Interviewer: The target is a HEPN domain-containing protein from Geoalkalibacter: MNAAAHEWLAKAREDLLAVEKLADDDDLTSIAAFHAQQCAEKSLKAVLEAHGQKVPRTHDLVRLNELVQGCVAVECDEDVLGELSTVYLEARYPSDLGLLPHGRPLPSDIARYRQAVKAIYDKISCFLEKP

The starting antibody, numbered sequentially along each chain, is: VH: QVQLQQSGPGLVKPSQTLSLTCTVAGGSISSDFYYWSWIRQPAGKGLEWIGRIYYSGSTNYNPSLKSRVTISVDTSKNQFSLRLSSVTAEDTAVYYCARNRLIGGRGLSYMNVWGKGTTVTVSS VL: AIRMTQSPSSLSASVGDRVTITCQASQDIRYAINWYQQKPGKAPKLLIYVLFIMRTGVPSRFSGSGFGTDFTFTISSLQPEDIATYYCQQSFSTSLTFGQGTKLEIK

A model of the two together, with the target as the first chain:
Amino acid sequence: MNAAAHEWLAKAREDLLAVEKLADDDDLTSIAAFHAQQCAEKSLKAVLEAHGQKVPRTHDLVRLNELVQGCVAVECDEDVLGELSTVYLEARYPSDLGLLPHGRPLPSDIARYRQAVKAIYDKISCFLEKP
Amino acid sequence: QVQLQQSGPGLVKPSQTLSLTCTVAGGSISSDFYYWSWIRQPAGKGLEWIGRIYYSGSTNYNPSLKSRVTISVDTSKNQFSLRLSSVTAEDTAVYYCARNRLIGGRGLSYMNVWGKGTTVTVSS
Amino acid sequence: AIRMTQSPSSLSASVGDRVTITCQASQDIRYAINWYQQKPGKAPKLLIYVLFIMRTGVPSRFSGSGFGTDFTFTISSLQPEDIATYYCQQSFSTSLTFGQGTKLEIK
Repeated sequence: MNAAAHEWLAKAREDLLAVEKLADDDDLTSIAAFHAQQCAEKSLKAVLEAHGQKVPRTHDLVRLNELVQGCVAVECDEDVLGELSTVYLEARYPSDLGLLPHGRPLPSDIARYRQAVKAIYDKISCFLEKP
Repeated sequence: QVQLQQSGPGLVKPSQTLSLTCTVAGGSISSDFYYWSWIRQPAGKGLEWIGRIYYSGSTNYNPSLKSRVTISVDTSKNQFSLRLSSVTAEDTAVYYCARNRLIGGRGLSYMNVWGKGTTVTVSS
Repeated sequence: AIRMTQSPSSLSASVGDRVTITCQASQDIRYAINWYQQKPGKAPKLLIYVLFIMRTGVPSRFSGSGFGTDFTFTISSLQPEDIATYYCQQSFSTSLTFGQGTKLEIK
């Protein structure tokens, strides 16, 4: 695994740790969701970097997961990846009215996101650490 | 994968009630993540959303059709249905059912699974 | 109800051309827009949801952008299989609405 791929994965691990520390704080669900999105994005980008492929400047996790399938079979519900991808929009386009009824992710959403991104990170970490 | 299987008559006489059913296969209709929508398309024209239902029975209807539309759900049969009363030739269209995925906590939605459509002709 | 107005109503372009379809909302819908492709005799197919997110299997030549009331759907290099009618659809309100559609043909 080259140094750039290792750096992506190391930063993804930091985001995963942030998710785990924030997961039980019902007041910080937006921040926890942001780090979950970043963990998945950086994990997927690490695969592309390790295989000498161009790393696109995108936050679309559905697209990134599709691009890595030729290298590693990362299994995740497309709808979860899509939900996480929309979290980036909330950070870019903040609003006083929030983004429809709740204005932030629910604690049950964070539980789903945590489980999904941990599975993604662990799979990719295992795959890239092989001799 | 989830599939939507449509059924119902393709010919309806004017002033009668159009009735269509959509059966969810490969998944459960009872989910916090989904609304279940009906959409129609007259020949050569655009898509018109009719309405949607949540598995608890909560509905949203297109205001232009609301007085004539009833959407219902039968969770025991994994089905949802459309009734459109007092039909005229203007109701002739292809009718689609669709699964309307919600993004929880934020209210956004999109129709990510569609039935194949049922052509309904309103004619004497 | 929120009205969605697409431009153009029809479009003819050559293979390899950059194609742009626009959609204007009658009020601010922020980024709550989806794009569907419909081939003749088939049900619509979701391509892009929530502004920019591409469904699995959608080619990278497709993209969506915009915010507020003005939105753009782009095919960077038109292919023969892209012949279809394209619809935008807003999900900002509980009364969902589609644009009138854009019919795309190869000349």

Designer: Every structure and every effect on binding here comes from computation, not measurement.

Interviewer: What does VL M54H do? Met54, in CDR-L2, rests against the target's Arg63, and its backbone hydrogen-bonds to Asp60.

Designer: The design ranks better and becomes the current lead. His54 keeps the backbone bond and adds a side-chain hydrogen bond to the target's Asp60. A polar ring probably suits that carboxylate better than methionine does.

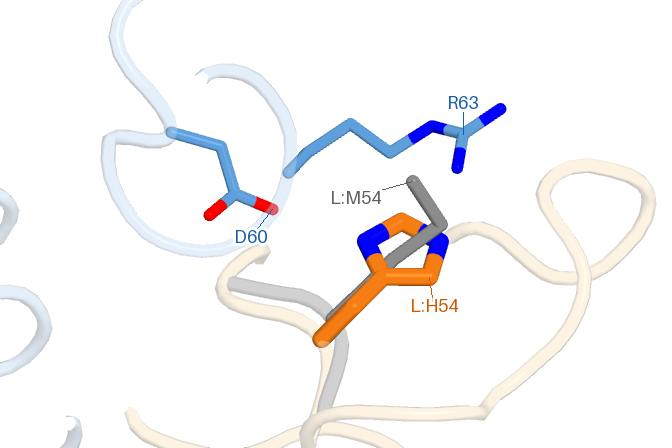
VL M54H near Asp60 and Arg63, with the old side chain gray, the new one orange and target residues blue. Here and below, any dashes link polar atoms that lie close in one sampled model; the text goes by what most predictions agree on, which may be fewer bonds.

Interviewer: And VL Y31S with F92Y? Tyr31 lies against the target's Leu89, Tyr93 and His102, and Phe92 against Pro101.

Designer: The ranking hardly moves, so the lead stays. Ser31 only grazes the target, while Tyr92 meets its His102. A loss and a gain may cancel, or neither may matter much.

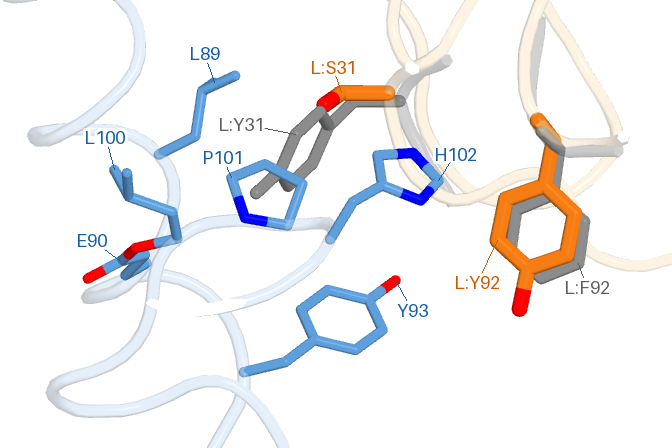
VL Y31S and F92Y by the target's Leu89, Tyr93, Pro101 and His102.

Interviewer: VL Arg30 hydrogen-bonds to the backbone of the target's Tyr93. What about R30S?

Designer: It ranks about level and isn't kept. Ser30 makes no lasting contact, so that bond seems dispensable.

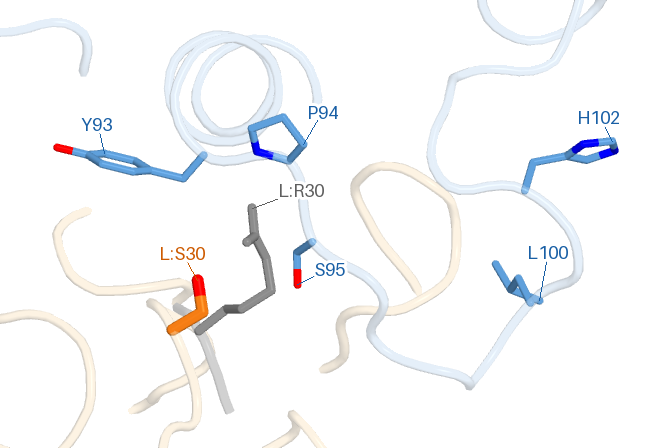
VL R30S near the target's Tyr93, Pro94 and Ser95.

Interviewer: VH Ile103, in CDR-H3, sits against the target's Glu83. How does I103R fare?

Designer: Far worse. Arg103 forms a salt bridge with Glu83, but the antibody shifts, and VH Phe33 and Arg101 lose their packing against the target's Arg112 and Asp79. Another long cation may crowd a site that Arg101 already serves.

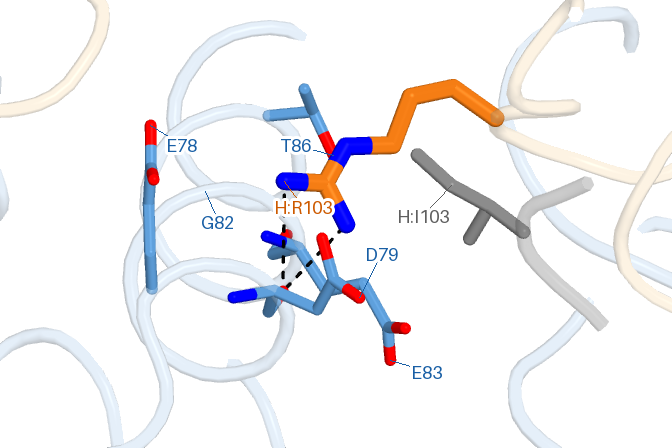
VH I103R beside the target's Asp79 and Glu83.

Interviewer: Take VL Y49R with I53L. Framework Tyr49 covers the target's Gly82, and Ile53 touches Val62, Gly82, Ser85 and Thr86.

Designer: This design ranks far worse, with no reliable placement of the antibody. Glycine leaves a flat patch on the target helix that may need closely fitting, uncharged partners, but either substitution could be responsible.

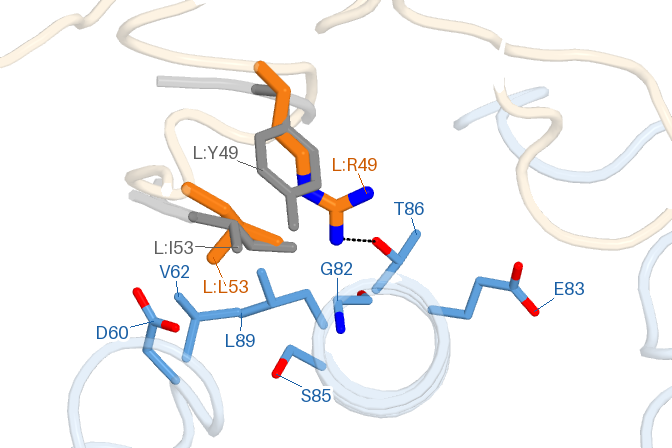
VL Y49R and I53L around the target's Val62, Gly82, Ser85 and Thr86.

Interviewer: What about VL L51M, where leucine just brushes the target's Leu89?

Designer: The ranking is essentially unchanged, and so is the lead. Methionine makes the same faint contact, as one might expect from a similarly sized hydrophobic residue.

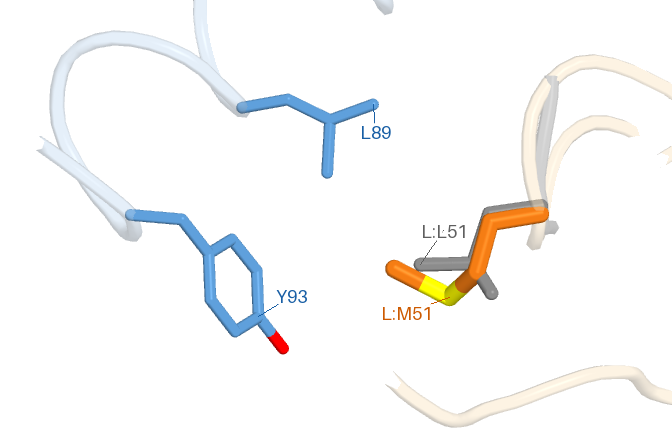
VL L51M near the target's Leu89 and Tyr93.

Interviewer: Now VH G107I with VL H54W. Gly107 skims the target's Pro101, and His54 bonds to Asp60.

Designer: Together they rank worse. Ile107 gains only glancing contacts. Trp54 leans on the target's Arg63 and keeps the backbone bond, but lacks the side-chain bond to Asp60. That loss is a plausible cause, though it isn't isolated.

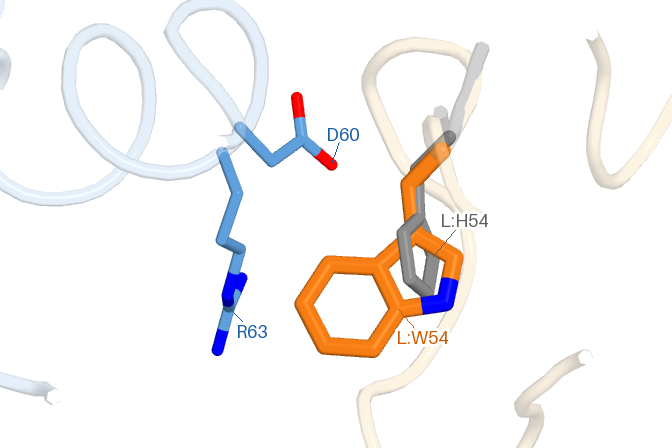
VL H54W with the target's Asp60 and Arg63.

Interviewer: And VL F52Y with T56V? Phe52 nestles among the target's His59, Asp60, Ser85 and Leu89. Thr56 touches Glu66 and bonds to Glu78 through both backbone and side chain.

Designer: The pair ranks better, and both enter the current lead. Tyr52 retains most of the ring's packing and hydrogen-bonds to the target backbone at His59 and Ser85. Val56 gives up the side-chain bond, keeps the backbone one and contacts the target's Val62. The tyrosine hydroxyl could explain the gain, but valine may share the credit.

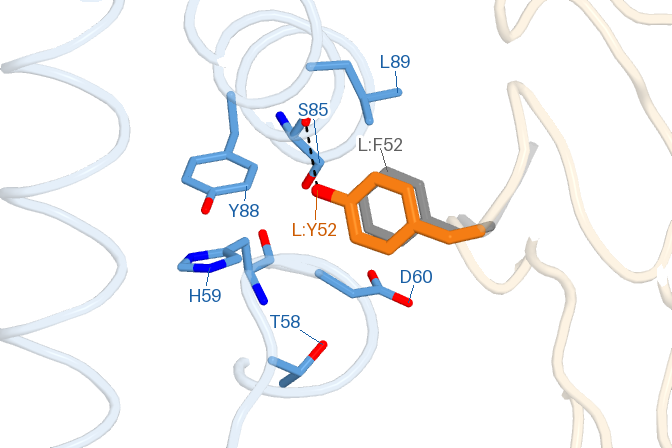
VL F52Y among the target's His59, Asp60, Ser85 and Leu89.

Interviewer: What happens with VL Y49P and Y52H? Tyr49 still covers the target's Gly82, and Tyr52 has those backbone bonds.

Designer: The ranking is far worse, and no dependable binding arrangement emerges. Proline removes an aromatic face and may distort the framework, while histidine may be too short for tyrosine's bonds. Their effects can't be separated.

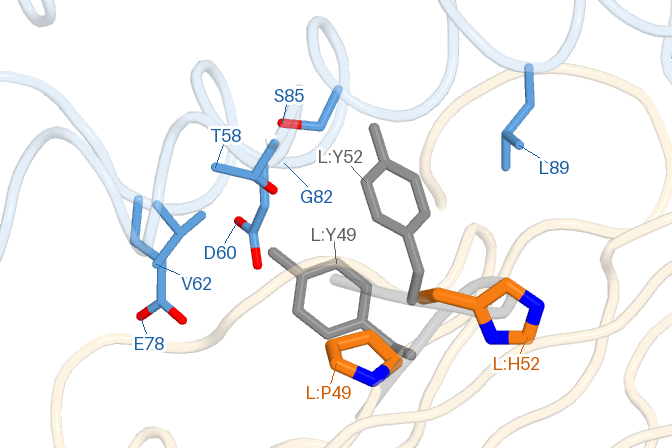
VL Y49P and Y52H, overlaid on the earlier pose, near the target's Gly82, Ser85 and Leu89.

Interviewer: VL Val50 presses against the target's Thr86. How about V50R?

Designer: On its own it ranks far worse, leaving the antibody's position uncertain. A long, charged side chain probably can't fit where compact valine meets the helix.

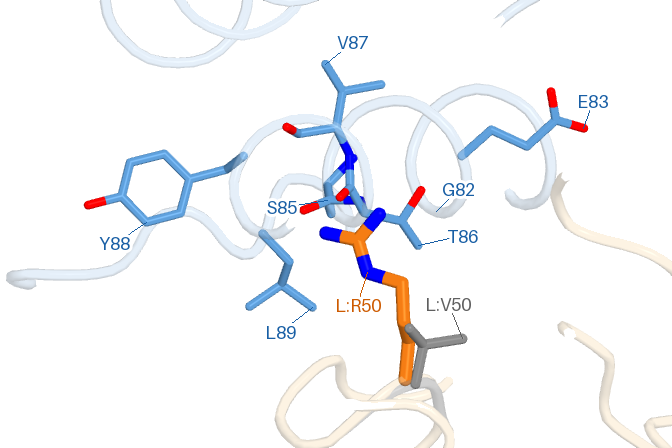
VL V50R, overlaid on the earlier pose, by the target's Glu83, Ser85 and Thr86.

Interviewer: VH Arg101 forms salt bridges with the target's Asp79 and Glu83, but sits near its positively charged Arg112. What does R101H give?

Designer: A design that ranks worse. His101 still touches Asp79 and hydrogen-bonds to Glu83, but the salt bridges are gone. Pairing with those acids apparently outweighs any repulsion from Arg112.

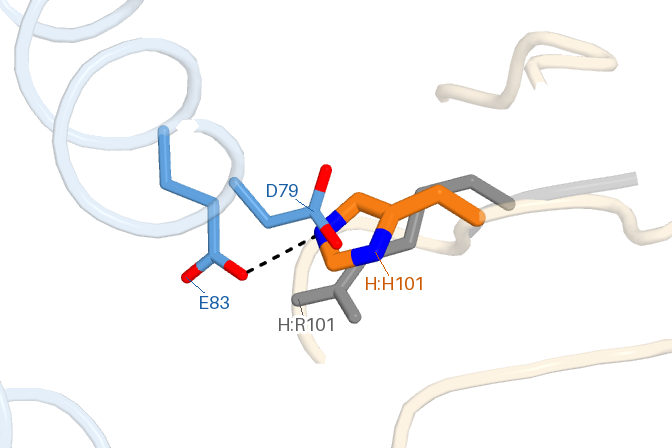
VH R101H facing the target's Asp79 and Glu83.

Interviewer: Consider VH G105N with VL I53T. Gly105 lightly touches the target's His102, Gly103 and Arg104, while Ile53 spans Val62, Gly82, Ser85 and Thr86.

Designer: That combination ranks far worse. Asn105 reaches the target's Glu90, Leu99 and Arg104, but Thr53 loses Gly82, Ser85 and Thr86, and VH Phe33 and Arg101 lose packing too. The smaller, polar threonine may leave the helix poorly covered, though asparagine could also disturb CDR-H3.

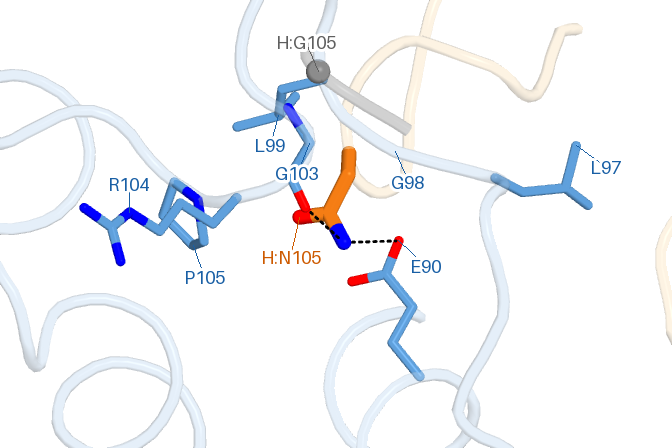
VH G105N, with the earlier binder overlaid on the new pose, near the target's Glu90, Leu99 and Arg104.

Interviewer: And VH G105W with VL H54W? Gly105 skims that same target loop, and His54 bonds to the target's Asp60 and touches Arg63.

Designer: Worse than the current lead. Trp105 lies against the target's Val87, Arg104 and Pro105 and hydrogen-bonds to Tyr113, yet Trp54 again lacks the side-chain bond to Asp60. Both Trp54 designs fall behind, which casts suspicion on it without clearing Trp105.

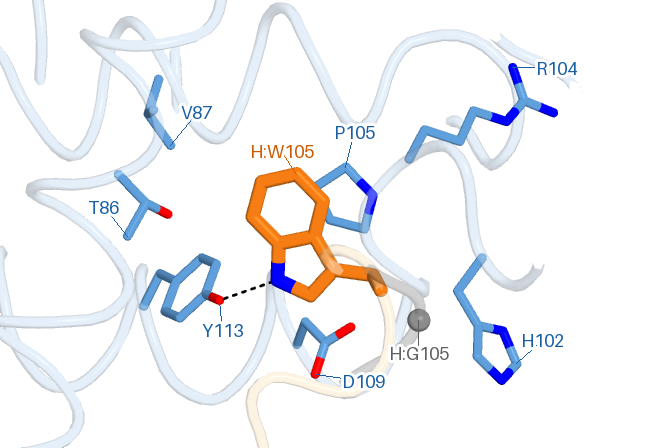
VH G105W among the target's Val87, Arg104, Pro105 and Tyr113.

Interviewer: What about VH G104R with VL V56R? Gly104 hardly reaches the target's Asp109. Val56 touches Val62 and Glu78, with a backbone bond to the latter.

Designer: This ranks better and takes over as the current lead. VH Arg104 forms a salt bridge with the target's Asp109, hydrogen-bonds to Ser108 and contacts Leu106, despite nearby Arg112. VL Arg56 keeps the backbone bond, lies along the target's Glu66 and Glu78, and bonds to the Cys76 backbone. Both arginines plausibly suit their acidic surroundings, but their shares are unknown.

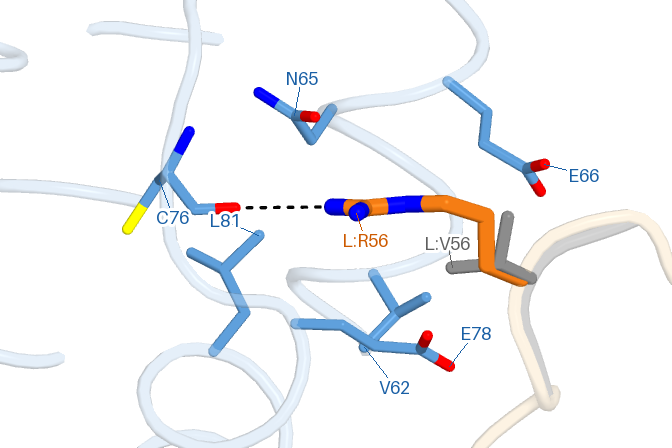
VL V56R by the target's Glu66, Cys76 and Glu78.

Interviewer: How do VL L51W and R55N fare? Leu51 contacts the target's Leu89, and Arg55 forms a salt bridge with Glu78.

Designer: They rank far worse. Trp51 still meets Leu89, but Asn55 merely brushes the target's Glu66. VL Arg56 takes up the Glu78 bridge and loses its Cys76 bond, while VL Arg30 and Tyr31 lose the target's Tyr93. Both lost charge and added bulk may contribute.

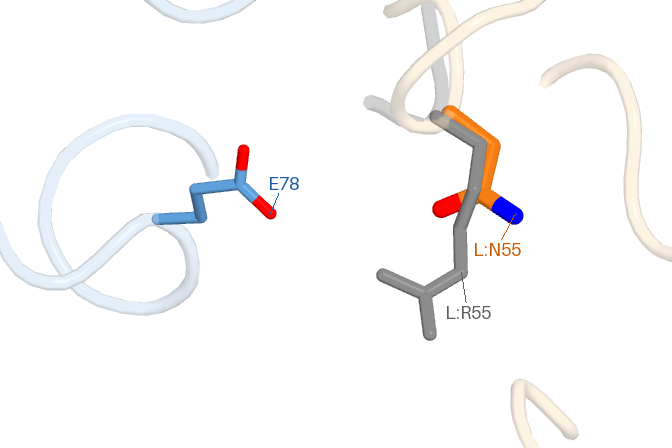
VL R55N near the target's Glu78.

Interviewer: And VL R55A alone, starting from that same Glu78 salt bridge?

Designer: It ranks worse. Ala55 scarcely touches the target. VL Arg56 again pairs with the target's Glu78, but loses its bonds to the Cys76 backbone and from its own backbone to Glu78. Arg55 therefore seems to satisfy the acid while freeing its neighbor for other contacts.

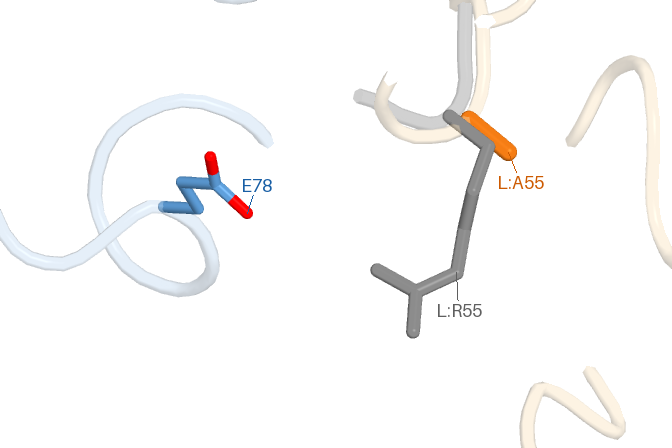
VL R55A near the target's Glu78.

Interviewer: Which design is best overall?

Designer: The one carrying VH G104R and VL F52Y, M54H and T56R, the last by way of valine. It ranks far better than the start, with a confidently predicted interface: VH: QVQLQQSGPGLVKPSQTLSLTCTVAGGSISSDFYYWSWIRQPAGKGLEWIGRIYYSGSTNYNPSLKSRVTISVDTSKNQFSLRLSSVTAEDTAVYYCARNRLIRGRGLSYMNVWGKGTTVTVSS VL: AIRMTQSPSSLSASVGDRVTITCQASQDIRYAINWYQQKPGKAPKLLIYVLYIHRRGVPSRFSGSGFGTDFTFTISSLQPEDIATYYCQQSFSTSLTFGQGTKLEIK

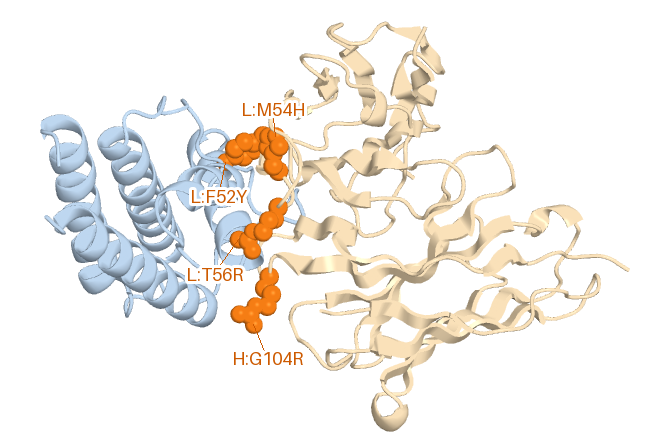
The final complex, with the target pale blue, the binder pale orange and side chains differing from the start as orange spheres.

Interviewer: What does this target want from a binder?

Designer: The predictions favor well-placed positive charge: VH Arg101 at the target's Asp79 and Glu83, and VL Arg55 at Glu78. Arginines at VH 104 and VL 56 help as a pair. Against the target helix around Gly82 and Thr86, they favor keeping uncharged, close-fitting VL Tyr49, Val50 and Ile53, although only Val50 is changed alone. VL His54 supplies a hydrogen bond to the target's Asp60, and VL Tyr52, with less certain credit, bonds to the backbone at His59 and Ser85.

VL 30 tolerates serine and VL 51 methionine. The predictions argue against arginine at VL 50 or VH 103, against removing the charge at VL 55 or VH 101, and probably against tryptophan at VL 54. A new salt bridge or bulky contact appears to be of little use when it displaces contacts already there.